A phenylalanine sits in a loop on the gamma subunit of a bacterial alkene monooxygenase's oxygenase component. Together with a tryptophan and an arginine on nearby strands, it marks the site targeted by this series of nanobody variants. All structures and effects on binding were computed with a model, not measured.

Target sequence: MSLFPIVGRFVGDFVPHLVAVDTSDTIDQIAEKVAVHTVGRRLPPDPTATGYEVLLDGETLDGGATLEAIMTKREMLPLQWFDVRFKK

Starting nanobody: ELQLVESGGGLVQAGGSLTVSCAASGDVSSINDTGWSRQAPGKERELVAEISKGGHILYADTVKGRFTISRDNAKNTLYLQMNSLKPEDTAMYYCAAATRRGGDGGGHWGQGTQVTVSG

That phenylalanine, the target's F14, began in contact with the binder's L47, E50, A96 and A98. The target's W81 met the binder's N32, D33, A98 and R100, while the target's R9 formed salt bridges with the binder's D33 and E50. Each design was built on and compared with the incumbent, the best design up to that point.

## Design 1: N32D

N32D, in the binder's CDR1 loop, ranked worse than the start. The asparagine had rested against the target's W81, and with aspartate the binder could not be placed reliably. The new negative charge may have been unwelcome near the target's D83.

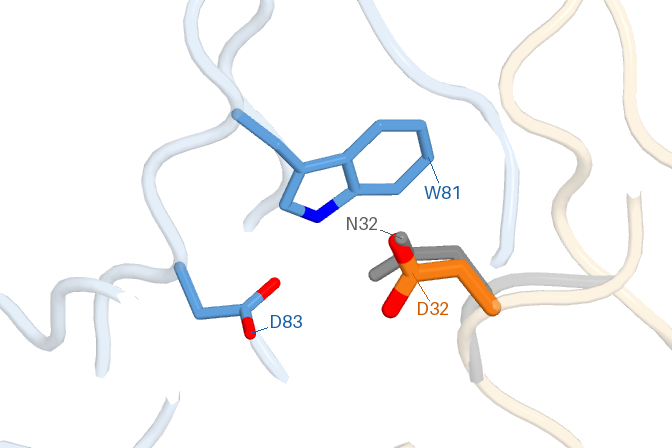
N32D beside W81 and D83, with the old side chain in gray, the new one in orange and the target's residues in blue. Throughout, dashed lines are the polar contacts of just the one model drawn; the text goes by what most predictions agree on, which may be fewer bonds.

## Design 2: H56N

With H56N in CDR2, computed binding stayed about level, and the start remained the incumbent. Histidine had lain against the target's G58 and hydrogen-bonded to its backbone, whereas asparagine only grazed the target's L55, G58 and R85. That hydrogen bond apparently counted for little.

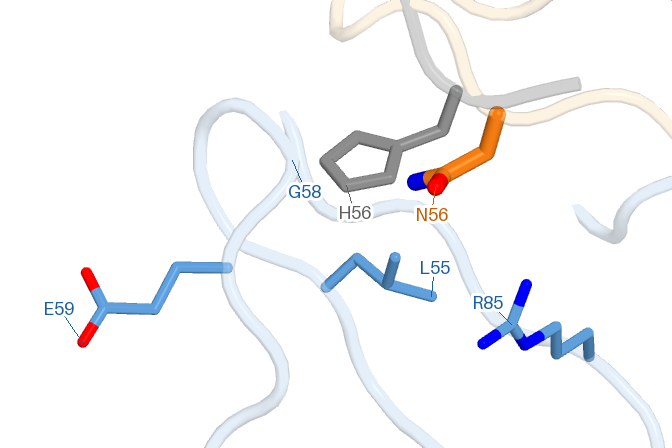
H56N with the target's L55, G58, E59 and R85.

## Design 3: N32R

N32R ranked about the same and was not kept. Arginine preserved the contact with the target's W81 and added a salt bridge to its D83, but also came near its positively charged R9. The binder's A98 and R100 lost their hold on W81, so gains and losses may have cancelled.

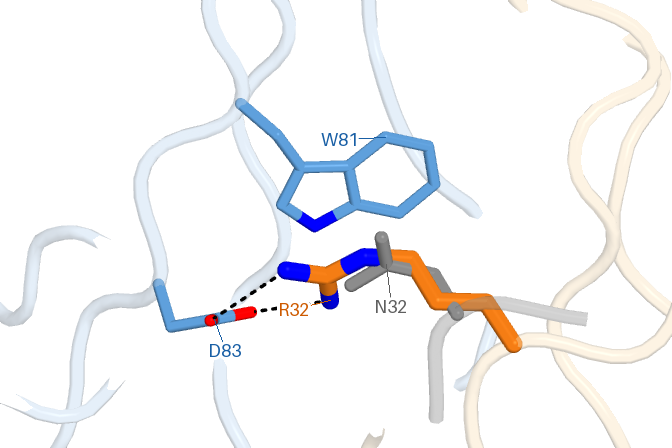
N32R near the target's W81 and D83.

## Design 4: E50Q

Computed binding went down with E50Q in CDR2. Besides pairing with the target's R9, the glutamate had touched its V11 and F14 and hydrogen-bonded to its G12 backbone. Glutamine, similar in shape but neutral, gave no dependable pose, suggesting that the charge mattered.

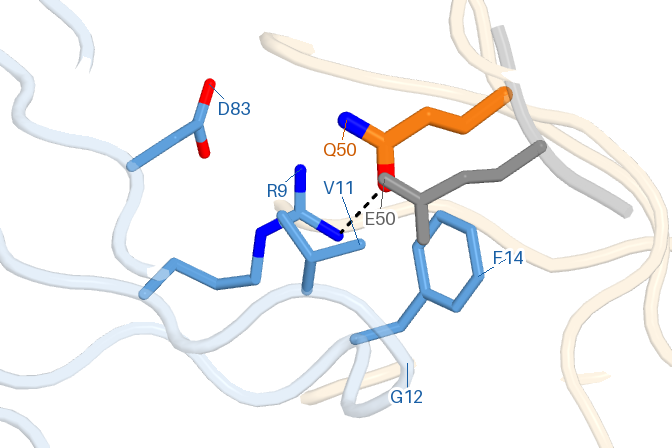
E50Q among the target's R9, V11, G12 and F14.

## Design 5: D33V+R100Q+G103F

D33V+R100Q+G103F ranked far better and became the incumbent. In CDR1, aspartate had bridged to the target's R9 and hydrogen-bonded to its W81, but sat near the like charge of its D83. Valine gave up those polar interactions to nestle against the target's R9 and F14.

In CDR3, R100 had leaned on the target's W81, while Q100 hydrogen-bonded to its L79 backbone. G103 had scarcely reached the target's V7, but F103 covered V7, P16, H17 and L18, a largely nonpolar patch. The binder's A98 also gained the target's P16, and E50 left V11. Less repulsion and more buried surface could both have helped, but this design alone could not divide the credit.

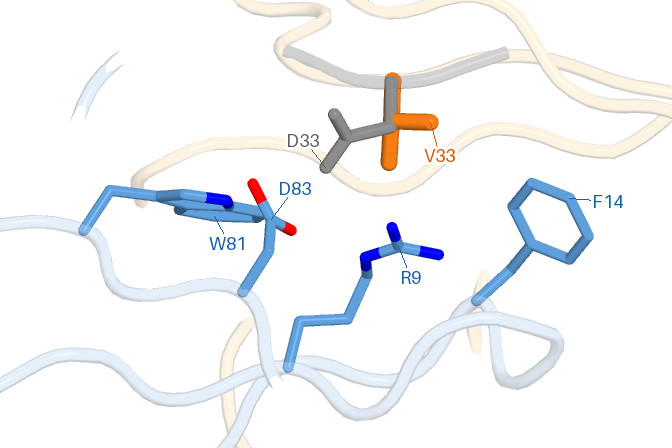
D33V with the target's R9, F14, W81 and D83.

## Design 6: N32L

N32L sent computed binding sharply down. Leucine met the target's W81 as asparagine had, but three CDR3 contacts with the target disappeared: A98 with P16, Q100 with L79 and F103 with H17. Although the binder's H56 picked up the target's D57, the change seems to have unsettled the wider fit.

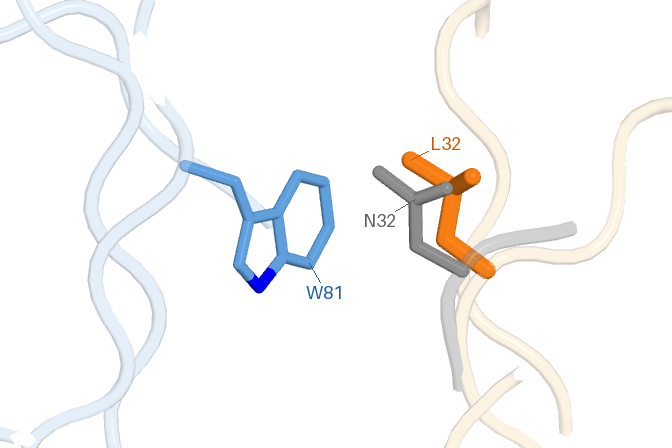
N32L next to the target's W81.

## Design 7: N32W

Tryptophan at the same position, N32W, ranked far worse. Contact with the target's W81 again survived, while the binder's A98, Q100 and F103 lost the target's P16, L79 and L18, respectively. Both hydrophobic replacements thus came with losses in CDR3, perhaps because they altered how the binder sat over W81.

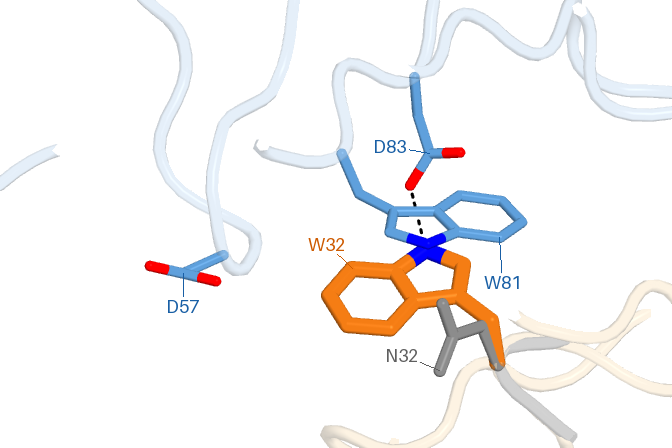
N32W with the target's D57, W81 and D83.

## Design 8: G102W

G102W in CDR3 ranked worse. Where glycine had brushed the target's P16, tryptophan spread across its V7, P16, L18 and L79. However, the binder's F103 lost P16 and H17, and its Q100 lost the hydrogen bond to L79. The adjacent aromatic rings probably competed for one surface.

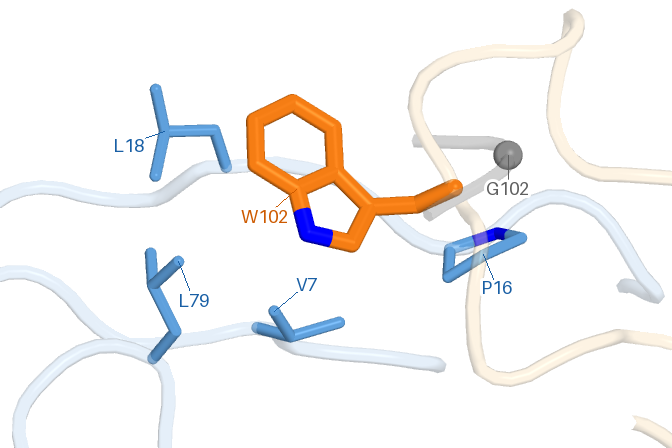
G102W with the target's V7, P16, L18 and L79.

## Design 9: G35A+T99H+F103I

Computed binding went far down with G35A+T99H+F103I. The binder's G35 had skimmed the target's F14, T99 had skimmed P16 and W81, and F103 had covered the patch around L18. None of the replacements kept a consistent contact, and the binder adopted a different pose. The effect could not be pinned on any single change.

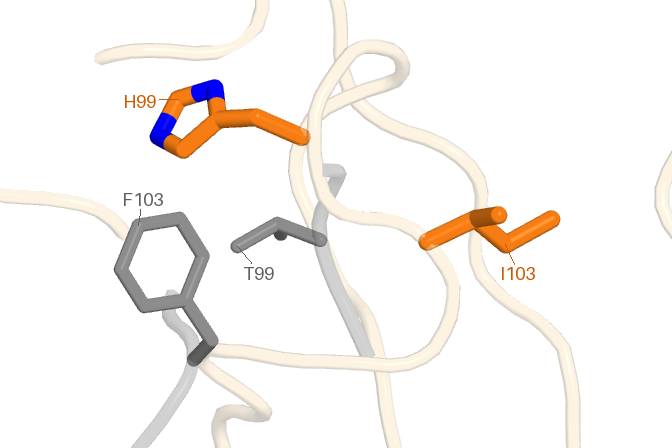
F103I and T99H, with the old binder laid onto the new pose and no target residue near enough to draw.

## Design 10: H56Q+A98H+F103M

The combination H56Q+A98H+F103M ranked far worse, and its position on the target was uncertain. Previously, the binder's H56 had met the target's G58, F103 had occupied the nonpolar patch, and A98 had fitted among the target's F14, P16 and W81. Histidine may have been too large for the alanine's niche, though that change was never tried alone.

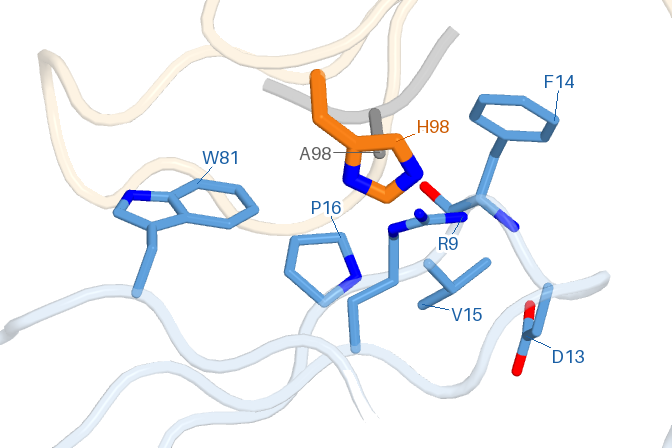
A98H and its target neighbours, including F14, P16 and W81.

## Design 11: F103G

Restoring glycine with F103G brought computed binding down. The ring's contacts with the target's V7, P16, H17 and L18 dwindled to faint ones with P16 and L18. New contacts from the binder's Q100 to W81 and its W109 to V15 did not compensate. This isolated F103 as a contributor to the gain in design 5.

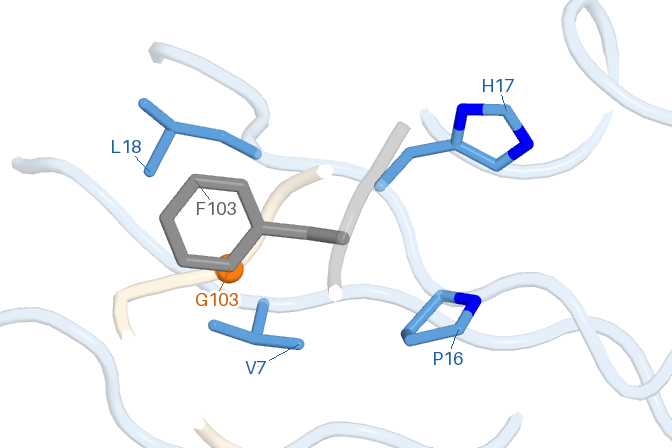
F103G with the target's V7, P16, H17 and L18.

## Design 12: G35L

G35L in CDR1 ranked far worse. Glycine had been just within reach of the target's F14, and leucine left the model without a convincing complex. The absence of a side chain here may have been what left room for the target's loop.

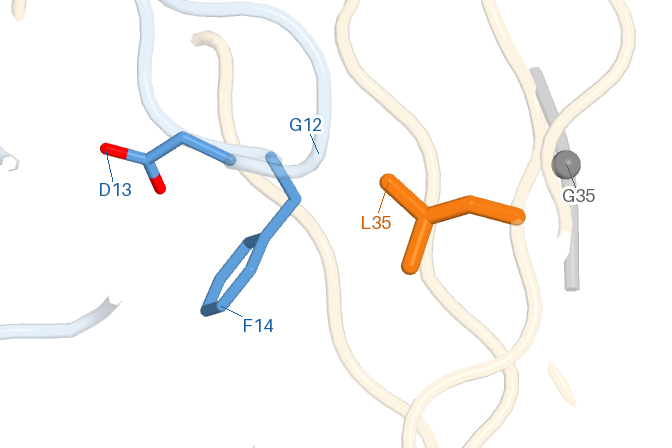
G35L beside the target's G12, D13 and F14.

## Design 13: A96I

With A96I in CDR3, computed binding went steeply down. Both side chains contacted the target's F14, but with isoleucine the binder's W109 lost F14 and its A98 lost W81, although its H56 gained a hydrogen bond to the target's G58 backbone. The branched side chain plausibly propped the surfaces apart.

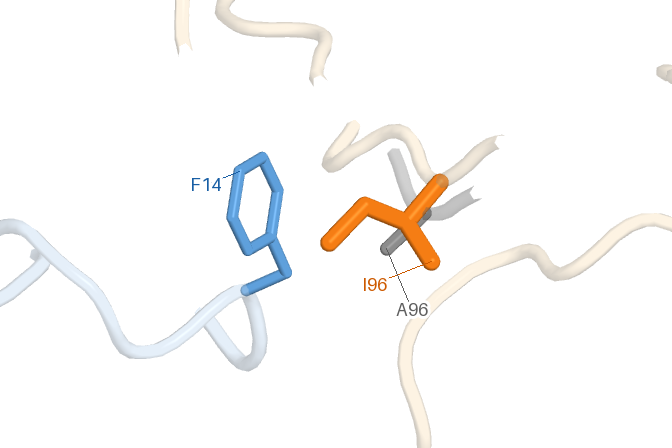
A96I next to the target's F14.

## Design 14: L58I

L58I in CDR2 ranked better and was carried forward as the new incumbent. Leucine and isoleucine both rested on the target's V11, a natural partner for a hydrocarbon side chain. The contacts did not explain the preference.

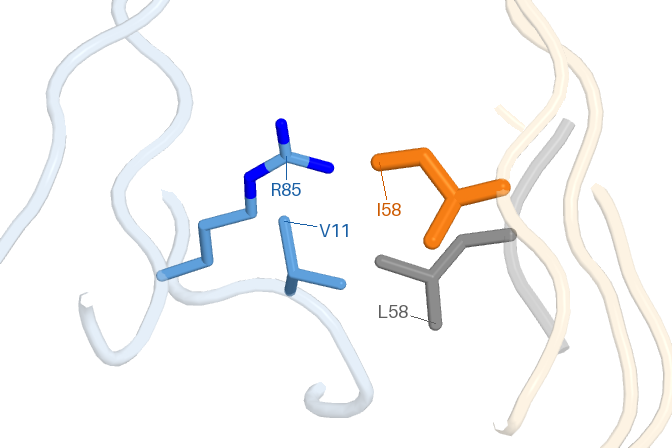
L58I with the target's V11 and R85.

## Design 15: E50W

E50W drove computed binding far down. Glutamate had supplied a salt bridge to the target's R9, a hydrogen bond to its G12 backbone and contact with its F14. Tryptophan yielded no trustworthy pose, possibly because it both removed the charge and crowded the loop.

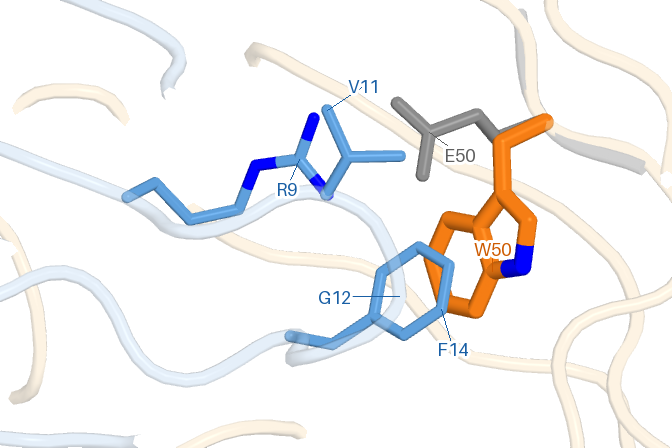
E50W laid onto the earlier design's pose, with the target's R9, V11, G12 and F14.

## Design 16: G105L

Computed binding went up with G105L in CDR3, making this the incumbent. Glycine had hardly met the target's V15, whereas leucine lay across its V7, P16, H17 and L18. The binder's V33 and Q100 also gained contact with the target's W81.

In exchange, V33 left the target's F14, and the binder's D104 lost hydrogen bonds to the target's H17 and P16 backbone. Burying leucine on the nonpolar patch probably helped outweigh those losses.

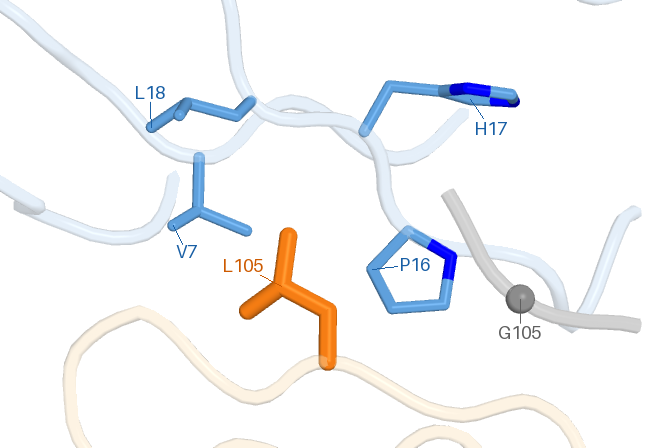
G105L with the target's V7, P16, H17 and L18, the old binder laid onto the new pose.

## Design 17: G35H

G35H ranked far worse than the incumbent. Glycine's slight contact with the target's F14 became equally slight contacts with its G12, D13 and F14. Meanwhile, the binder's L47, E50 and A98 all came off F14. As with leucine here, added bulk seems to have denied that ring its seat.

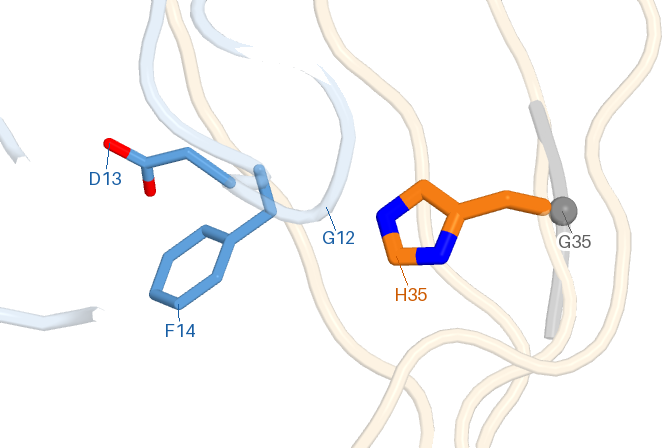
G35H near the target's G12, D13 and F14.

## Design 18: E50Q on a later incumbent

Tried in this background, E50Q again ranked worse. This time the altered contacts could be seen: the salt bridge to the target's R9 became a hydrogen bond, and contact with its F14 was lost. A neutral partner appeared to be an incomplete substitute for an acid.

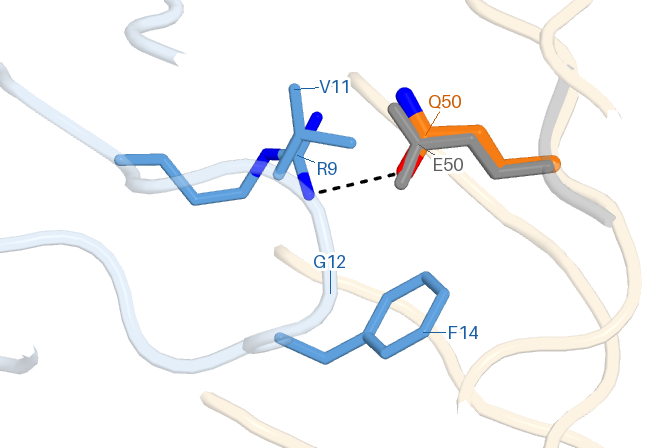
E50Q with the target's R9, V11, G12 and F14.

## Design 19: N32L on a later incumbent

Repeating N32L took computed binding down, though less steeply than in design 6. Leucine kept asparagine's contact with the target's W81, and the binder's V33 regained the target's F14. Nothing in those contacts accounted for the drop.

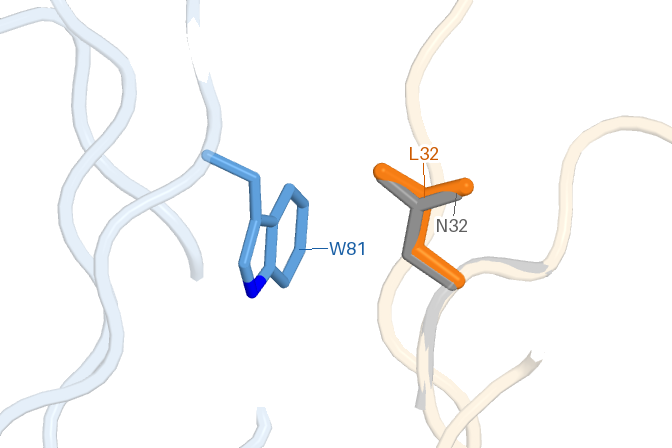
N32L alongside the target's W81.

## What this target wants

Design 16 was the best overall, carrying D33V+L58I+R100Q+G103F+G105L. It ranked far better than the start, and its interface was predicted with confidence.

Final sequence: ELQLVESGGGLVQAGGSLTVSCAASGDVSSINVTGWSRQAPGKERELVAEISKGGHIIYADTVKGRFTISRDNAKNTLYLQMNSLKPEDTAMYYCAAATQRGFDLGGHWGQGTQVTVSG

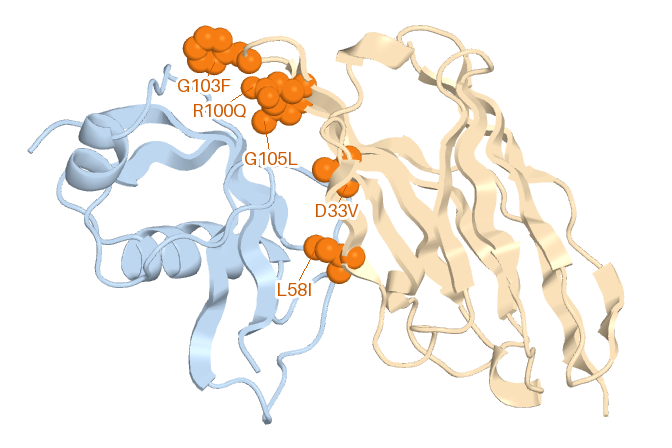
The whole final complex, with the target in pale blue, the binder in pale orange and side chains that differ from the start as orange spheres.

The predictions favor leaving room for the target's F14. The binder's L47, E50, A96, A98 and W109 surrounded it in the final model, and every design that enlarged G35, A96 or A98 ranked far worse, although A98 was only changed alongside other residues. They also favor glutamate at binder position 50 to pair with the target's R9, and isoleucine over leucine at 58 against its V11.

Around the target's W81, the favored binder had N32, V33 and Q100, the last two tested only as part of a group. Position 32 tolerated arginine, but aspartate, leucine and tryptophan are best avoided there.

The predicted place for hydrophobic bulk is CDR3, with F103 ending up on the target's L18 and L79, and L105 on its V7, P16, H17 and L18. Even there, position and size seem to matter, since tryptophan at binder position 102 reached the same surface and lowered computed binding.